A phenylalanine sits on a helix of our target, offering an aromatic ring for a binder to cover. The target is a NitT/TauT family transport system ATP-binding protein from Eubacteriaceae, possibly a single domain of it. Every structure and outcome here is a computed prediction, and nothing comes from an assay.

Target sequence: MDIEIKGLVKKYDGETIFNGINIYIKKGLITVISGASGIGKTTVLNILSGIDSEFEGLVCGVDKSRVAYVFQEPRLLDHLTVSENIRFVLDKKMNGREIDDVISKVLESVELKKQKDFYPAQLSGGMKQRVSIARAFAYPGDLILMDEPFSGIDEKLKRQMMDDIKKLQRKQGKTIVFVTHNMAEADYLGDEHYIIEGKPSEIIKIK

Starting design, a 67-residue minibinder: MSRRERREKIRGLIREFEALDEPEFGNMEEFFIDRFRDALEELSDEPEDIELKDRIERAIEEKLRRR

Predicted complex (target, then binder):
Amino acid sequence: MDIEIKGLVKKYDGETIFNGINIYIKKGLITVISGASGIGKTTVLNILSGIDSEFEGLVCGVDKSRVAYVFQEPRLLDHLTVSENIRFVLDKKMNGREIDDVISKVLESVELKKQKDFYPAQLSGGMKQRVSIARAFAYPGDLILMDEPFSGIDEKLKRQMMDDIKKLQRKQGKTIVFVTHNMAEADYLGDEHYIIEGKPSEIIKIK
Amino acid sequence: MSRRERREKIRGLIREFEALDEPEFGNMEEFFIDRFRDALEELSDEPEDIELKDRIERAIEEKLRRR
């Protein structure tokens, strides 16, 4: 089911950020939303996820129980290993072999299979974010939200991570909403692309 | 894994659950609660384990009250 945001009005501290915008997100595609820092990109994700419920307008086609959110800063469970962090969000009905297969495949897709028994404290920030991405794809949901997941990551690793995301998304067919201030990321990842600009912010579909 | 290590993992999970504000996953609370149910079945009647059981039960009750 496609996702729609209709007539979104959002205010922060008396300032109107969005004044009646509409966003249409096709199921099974990567939709990128770009724009300058502070323009409202994270707000759109927070509204889609249900983290932010204080707005006017309608959000249609989102089952909040089926959403995975990759925040800009990784939020792994520090007391669990890499593999345990992924197992934590898997369907309980899966048997041990199915669980091990999923964990092995998603970790191999982000080139972290050798670190499966590491704790988050043993990982670089870039490695933590790759675990977060792998975990989001392992989660039995249908919508992944990503908030500038490449912050502080070098260009070579960023390109690898974008390739990983595309490969996983094409294989699983999940819907992704990806926000970024970097137009090169938007061009590389996006099947569809919206730009947020102006004050109050407007949203313009450009592909 | 030692009993001390298991208790530390459970304490860590309790703290994460109590602080859960912006969940990464829509079923995040249910994942914690399932782990806590398993822990309640496995924890002993030793004083440290009784304290953990009480914390788990209070943490679950607090989250349900907020729904």

Each trial makes substitutions in the template, the best binder so far. The residues they touch belong to the target.

## Trial 1

Q: Phe25, in the binder's loop, packs against target Ala68, Val89, Arg135, Ala136 and Tyr139. How does Phe25Gln stack up against the template on predicted binding?

A: Far behind it, with no reliable pose. A polar amide is probably a poor substitute for a ring in this largely hydrophobic pocket.

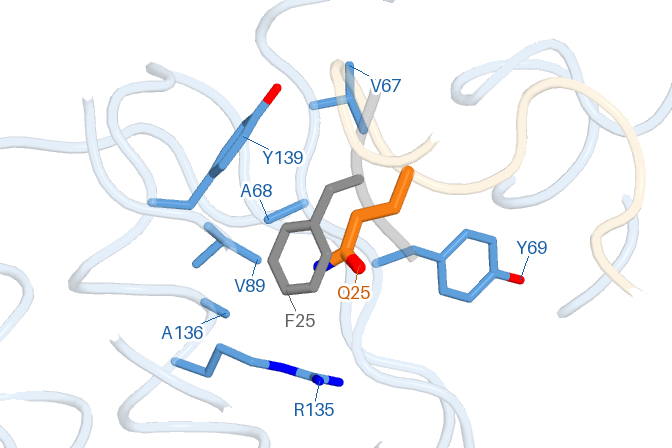
Phe25Gln laid onto the template's pose near Ala68, Val89 and Tyr139, with the old side chain gray, the new one orange and target residues blue. Only one of the repeated predictions is pictured each time, with dashes for its possible hydrogen bonds; the text counts only contacts that most of the models share.

## Trial 2

Q: Glu22 touches target Ile51 and Phe71 and pairs with Arg75; Asn27 hydrogen-bonds to Tyr139; Met28 and Arg35 lean on Phe88, with Arg35 also bonding to the target's backbone. Do Glu22Asp, Asn27Asp, Met28Leu and Arg35Lys leave the target bound more firmly in the model?

A: No, far less firmly, and the binder cannot be placed with confidence. Conservative swaps still alter reach, shape or charge, but we cannot single one out.

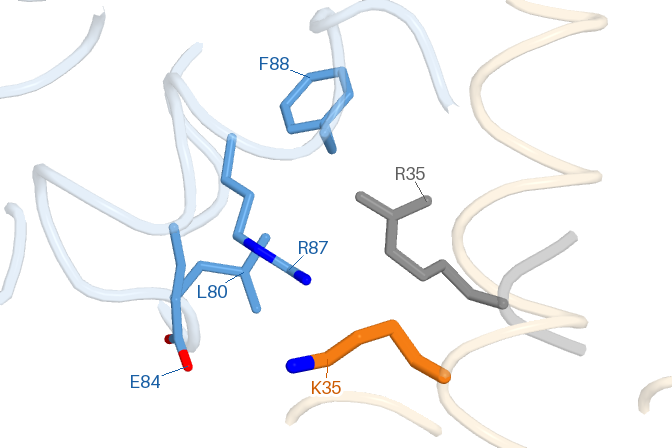
Arg35Lys beside target Glu84, Arg87 and Phe88.

## Trial 3

Q: Lys9, Glu24 and Asp34 form salt bridges with target Glu84, Arg135 and Lys92, respectively, while Leu13 grazes Leu77, Leu80 and Phe88. With Lys9Gly, Leu13Ile, Glu24Lys and Asp34Ser, would you predict a stronger or weaker binder?

A: Much weaker, with no dependable pose. Three salt bridges lose their binder partner, and Lys24 would face target Arg75 and Arg135. Repulsion is plausible, though not isolated here.

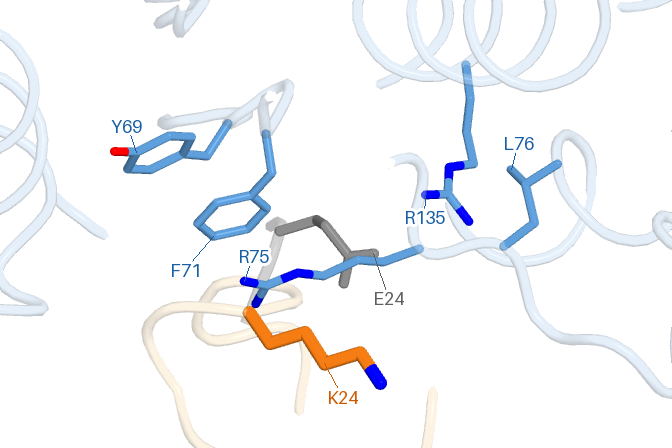
Glu24Lys laid onto the template's pose near target Phe71, Arg75 and Arg135.

## Trial 4

Q: Return to Phe25, in its pocket by target Ala68, Val89 and Tyr139. Where does Phe25Trp stand against the template on computed binding?

A: Far behind, and its placement is uncertain. Aromatic character alone seems insufficient; the double ring may be too large.

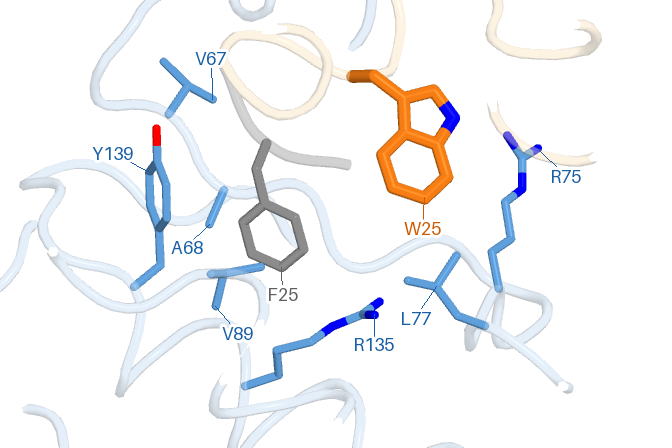
Phe25Trp laid onto the template's pose near target Ala68, Val89 and Tyr139.

## Trial 5

Q: Gly12 brushes target His79, Leu13 brushes Leu77, Leu80 and Phe88, Arg15 hydrogen-bonds to His79, and Arg35 holds Phe88 and nearby backbone. Do you expect Gly12Ile, Leu13Val, Arg15Lys and Arg35Gly to tighten the grip?

A: No, the predicted grip is far looser. Ile12 and Val13 pack on target His79, and Glu16 bonds to it, but Lys15 and Gly35 make no lasting contact. Lys9's bridge to Glu84 and Glu16's packing on Leu77 also go. The new contacts apparently cannot repay the losses.

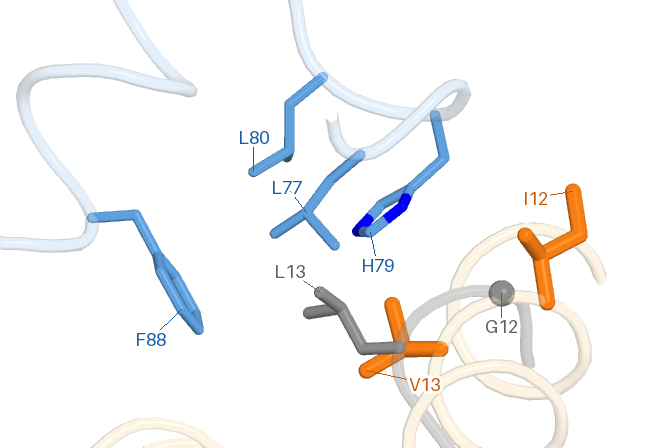
Leu13Val and Gly12Ile beside target Leu77, His79, Leu80 and Phe88.

## Trial 6

Q: Phe31, on the binder's second helix, packs against target Phe88, Val89 and Tyr139. Would Phe31Leu make a stronger or weaker binder in the model?

A: Stronger, and it becomes the template. Leu31 keeps Phe88 and Val89 but leaves Tyr139, and Asp38 replaces Asp34 in the bridge to target Lys92. Phe25 loses Ala136, and Asn27 loses one hydrogen bond to Tyr139. The contacts do not clearly explain the gain; perhaps the smaller side chain lets the helix settle better.

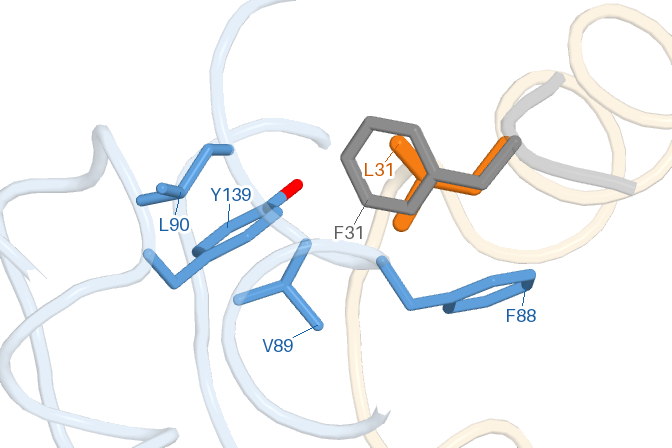
Phe31Leu beside target Phe88, Val89 and Tyr139.

## Trial 7

Q: Lys9 meets target Glu84 and Tyr119, Phe25 fills its pocket, Asn27 meets Ser65 and Tyr139, and Arg35 holds Phe88. How do Lys9Glu, Phe25Tyr, Asn27His and Arg35Lys stack up on predicted binding?

A: Far behind, with no trustworthy pose. Glu9 may repel Glu84, and the pocket may lack room for a hydroxyl, but these effects cannot be separated.

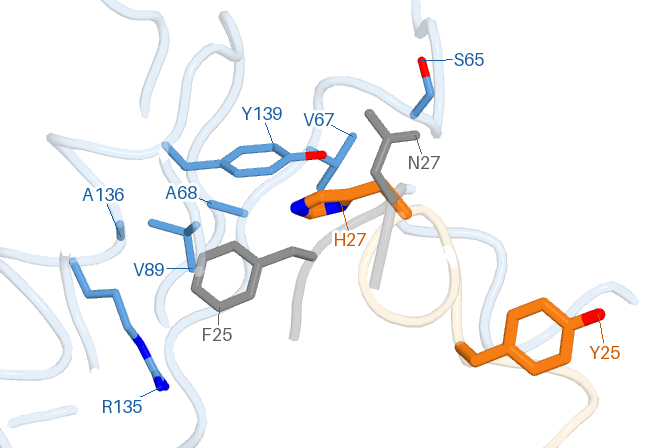
Phe25Tyr and Asn27His laid onto the template's pose near target Ser65, Val89 and Tyr139.

## Trial 8

Q: Glu16 packs on target Leu77, close to the like charge of Asp78. Arg35 packs on Phe88 and bonds to the backbone of Arg87 and Phe88, while Arg55 and Lys63 have no steady partners. Do Glu16Asn, Arg35Ala, Arg55Glu and Lys63Arg leave the target held more firmly in the model?

A: Yes, more firmly, and all four enter the template. Asn16 keeps Leu77 without the charge clash, Ala35 still packs on Phe88, and Glu55 and Arg63 stay off the interface. Relieved repulsion may help, though no substitution can claim the credit alone. Arg35's hydrogen bonds appear dispensable here.

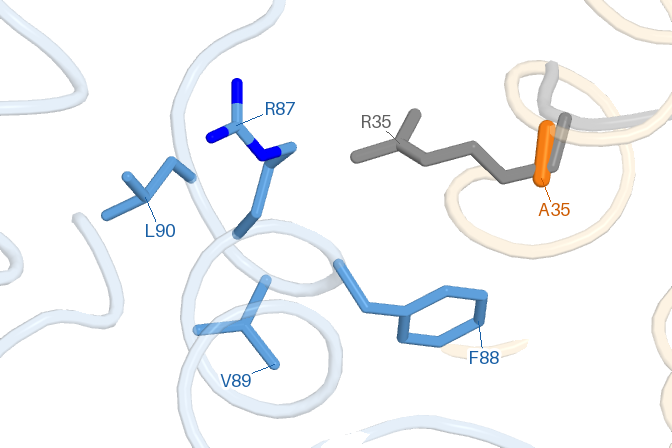
Arg35Ala beside target Arg87, Phe88 and Val89.

## Trial 9

Q: Glu8, on the binder's first helix, only skims target His79. With Glu8Asp, would you call the predicted binding stronger or weaker?

A: Neither; it is comparable, and the template stays. Asp8 skims His79 too, so the side chain's length probably matters little.

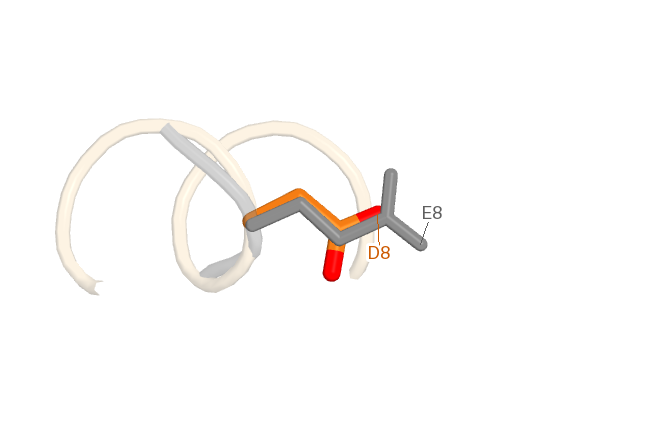
Glu8Asp, with no target residue close enough to draw.

## Trial 10

Q: Arg6, on the same helix, has no regular contact with the target. How does Arg6Leu compare with the template on modelled binding?

A: Roughly level, so it is not kept. Leu6 finds no partner either. Asp38's bridge to target Lys92 disappears, suggesting that this pairing adds little.

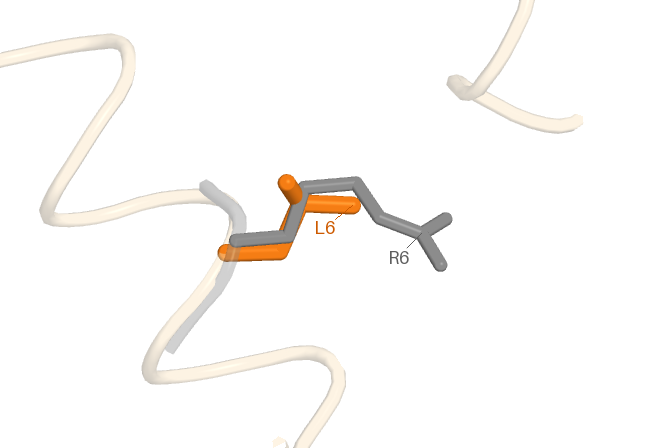
Arg6Leu, with no target residue in close range.

## Trial 11

Q: Glu22 meets target Ile51 and Arg75, Phe25 occupies its pocket, Asn27 meets Ser65 and Tyr139, and Asp38 pairs with Lys92. Do you expect a firmer hold from Glu22Asp, Phe25Met, Asn27Ser and Asp38Tyr?

A: No, the predicted hold is far weaker. The binder shifts: Asp22 and Tyr38 have no steady partners, Met25 merely grazes target Tyr139, and Ser27 grazes Lys64 and Val67. Lys9, Leu13 and Glu24 lose packing too. The loop probably loses its anchoring, though the blame cannot be divided.

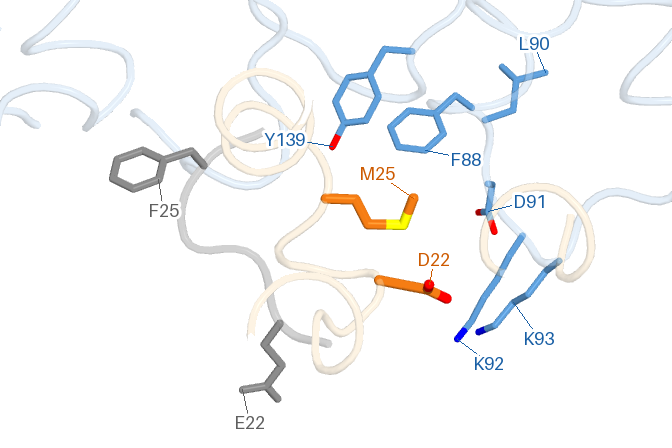
Phe25Met and Glu22Asp, with the old binder laid onto the new pose, near target Phe88, Lys92 and Tyr139.

## Trial 12

Q: Phe32, on the binder's second helix, rests against target Phe88. If Phe32Asn is made, is the computed binder stronger or weaker?

A: Much weaker, and no convincing pose emerges. A small polar group likely leaves Phe88 poorly covered and may also unsettle the binder's own packing.

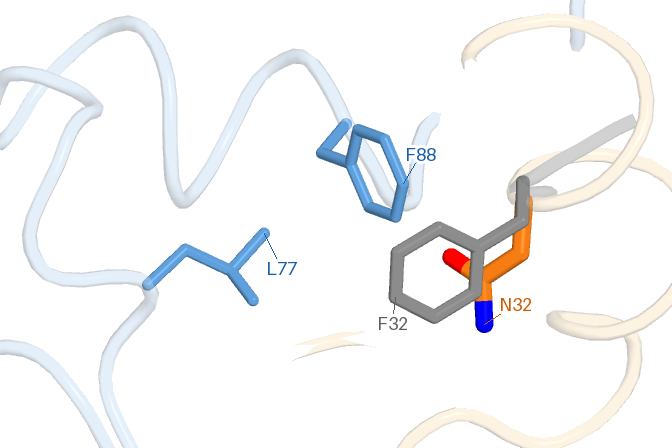
Phe32Asn beside target Leu77 and Phe88.

## Trial 13

Q: Asn16 packs against target Leu77. How does Asn16Met stack up against the template on predicted binding?

A: Behind it. Met16 still touches Leu77, but Leu13 loses target Leu80 and Arg15 loses its hydrogen bond to His79. The longer side chain may nudge the helix out of place.

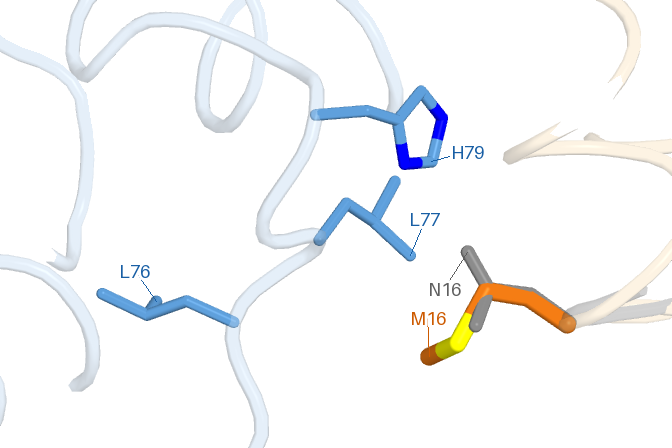
Asn16Met beside target Leu76, Leu77 and His79.

## Trial 14

Q: Asn27 packs on target Ser65 and makes a backbone hydrogen bond to Tyr139. Does Asn27Ala leave the target bound more firmly in the model?

A: No, about as firmly, and the template stands. Ala27 gives up Ser65 but keeps the bond to Tyr139, which likely explains why the amide can be spared.

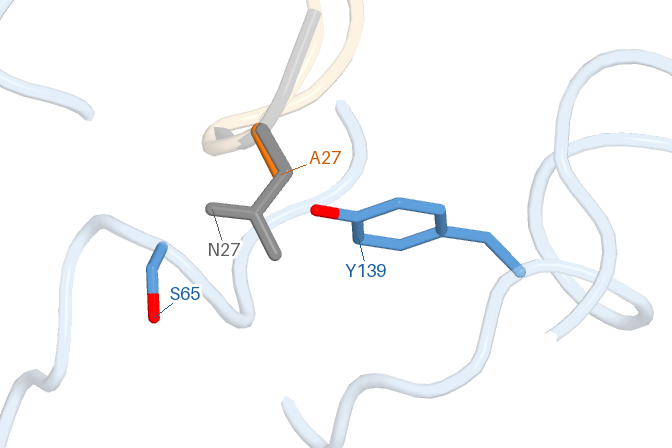
Asn27Ala beside target Ser65 and Tyr139.

## Trial 15

Q: Glu5 hydrogen-bonds to target Tyr119, Leu13 packs on Leu80, and Asp34 on Lys92. Glu24 packs on Phe71 and Arg75, bridges to Arg135 and pairs backbones with Tyr69. Would you predict stronger or weaker binding with Glu5Gln, Leu13Phe, Glu24Phe and Asp34Glu?

A: Much weaker. Phe13 adds contacts with target His79 and Phe88, Arg15 and Asn16 engage Asp78, and Phe24 keeps the backbone pairing while packing broadly. Yet the Arg135 salt bridge is gone, Gln5 and Lys9 lose contacts with Tyr119, and Glu34 hardly reaches Lys92. Extra packing may not replace an acid between two arginines, though the other substitutions could share the cost.

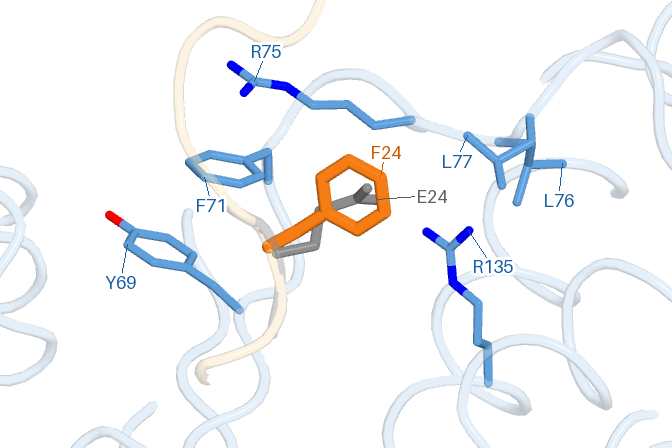
Glu24Phe beside target Tyr69, Phe71, Arg75 and Arg135.

## What the target wants

The best design is the template from trial 8, carrying Glu16Asn, Phe31Leu, Arg35Ala, Arg55Glu and Lys63Arg. It has a confidently modelled interface and is predicted to bind far better than the start.

Final design: MSRRERREKIRGLIRNFEALDEPEFGNMEELFIDAFRDALEELSDEPEDIELKDEIERAIEERLRRR

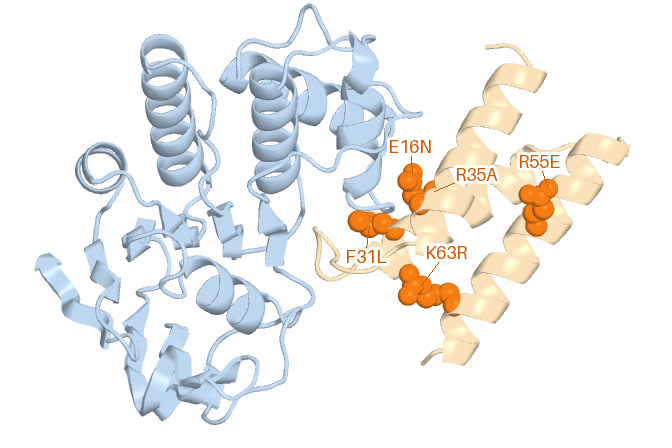
The final complex, with the target pale blue, the binder pale orange and the changed side chains as orange spheres.

The predictions favor a binder loop that pairs its backbone with target Val67 and Tyr69 and sets Phe25 among Ala68, Val89, Arg135 and Tyr139. Binder Glu22 and Glu24 answer the charges of Arg75 and Arg135, although neither is tested alone.

They also favor hydrophobic cover for target Phe88, from binder Met28, Leu31, Phe32 and Ala35, with leucine preferred to phenylalanine at 31. On the first helix, the favored design has Lys9 facing target Glu84, Leu13 on Leu80, Arg15 bonded to His79 and a small, neutral Asn16 on Leu77. Binder positions 6, 8 and 27 tolerate the single substitutions tried.

The predictions argue against glutamine or tryptophan at 25, asparagine at 32 and methionine at 16. Less certainly, they discourage giving up the charges at 9 and 24.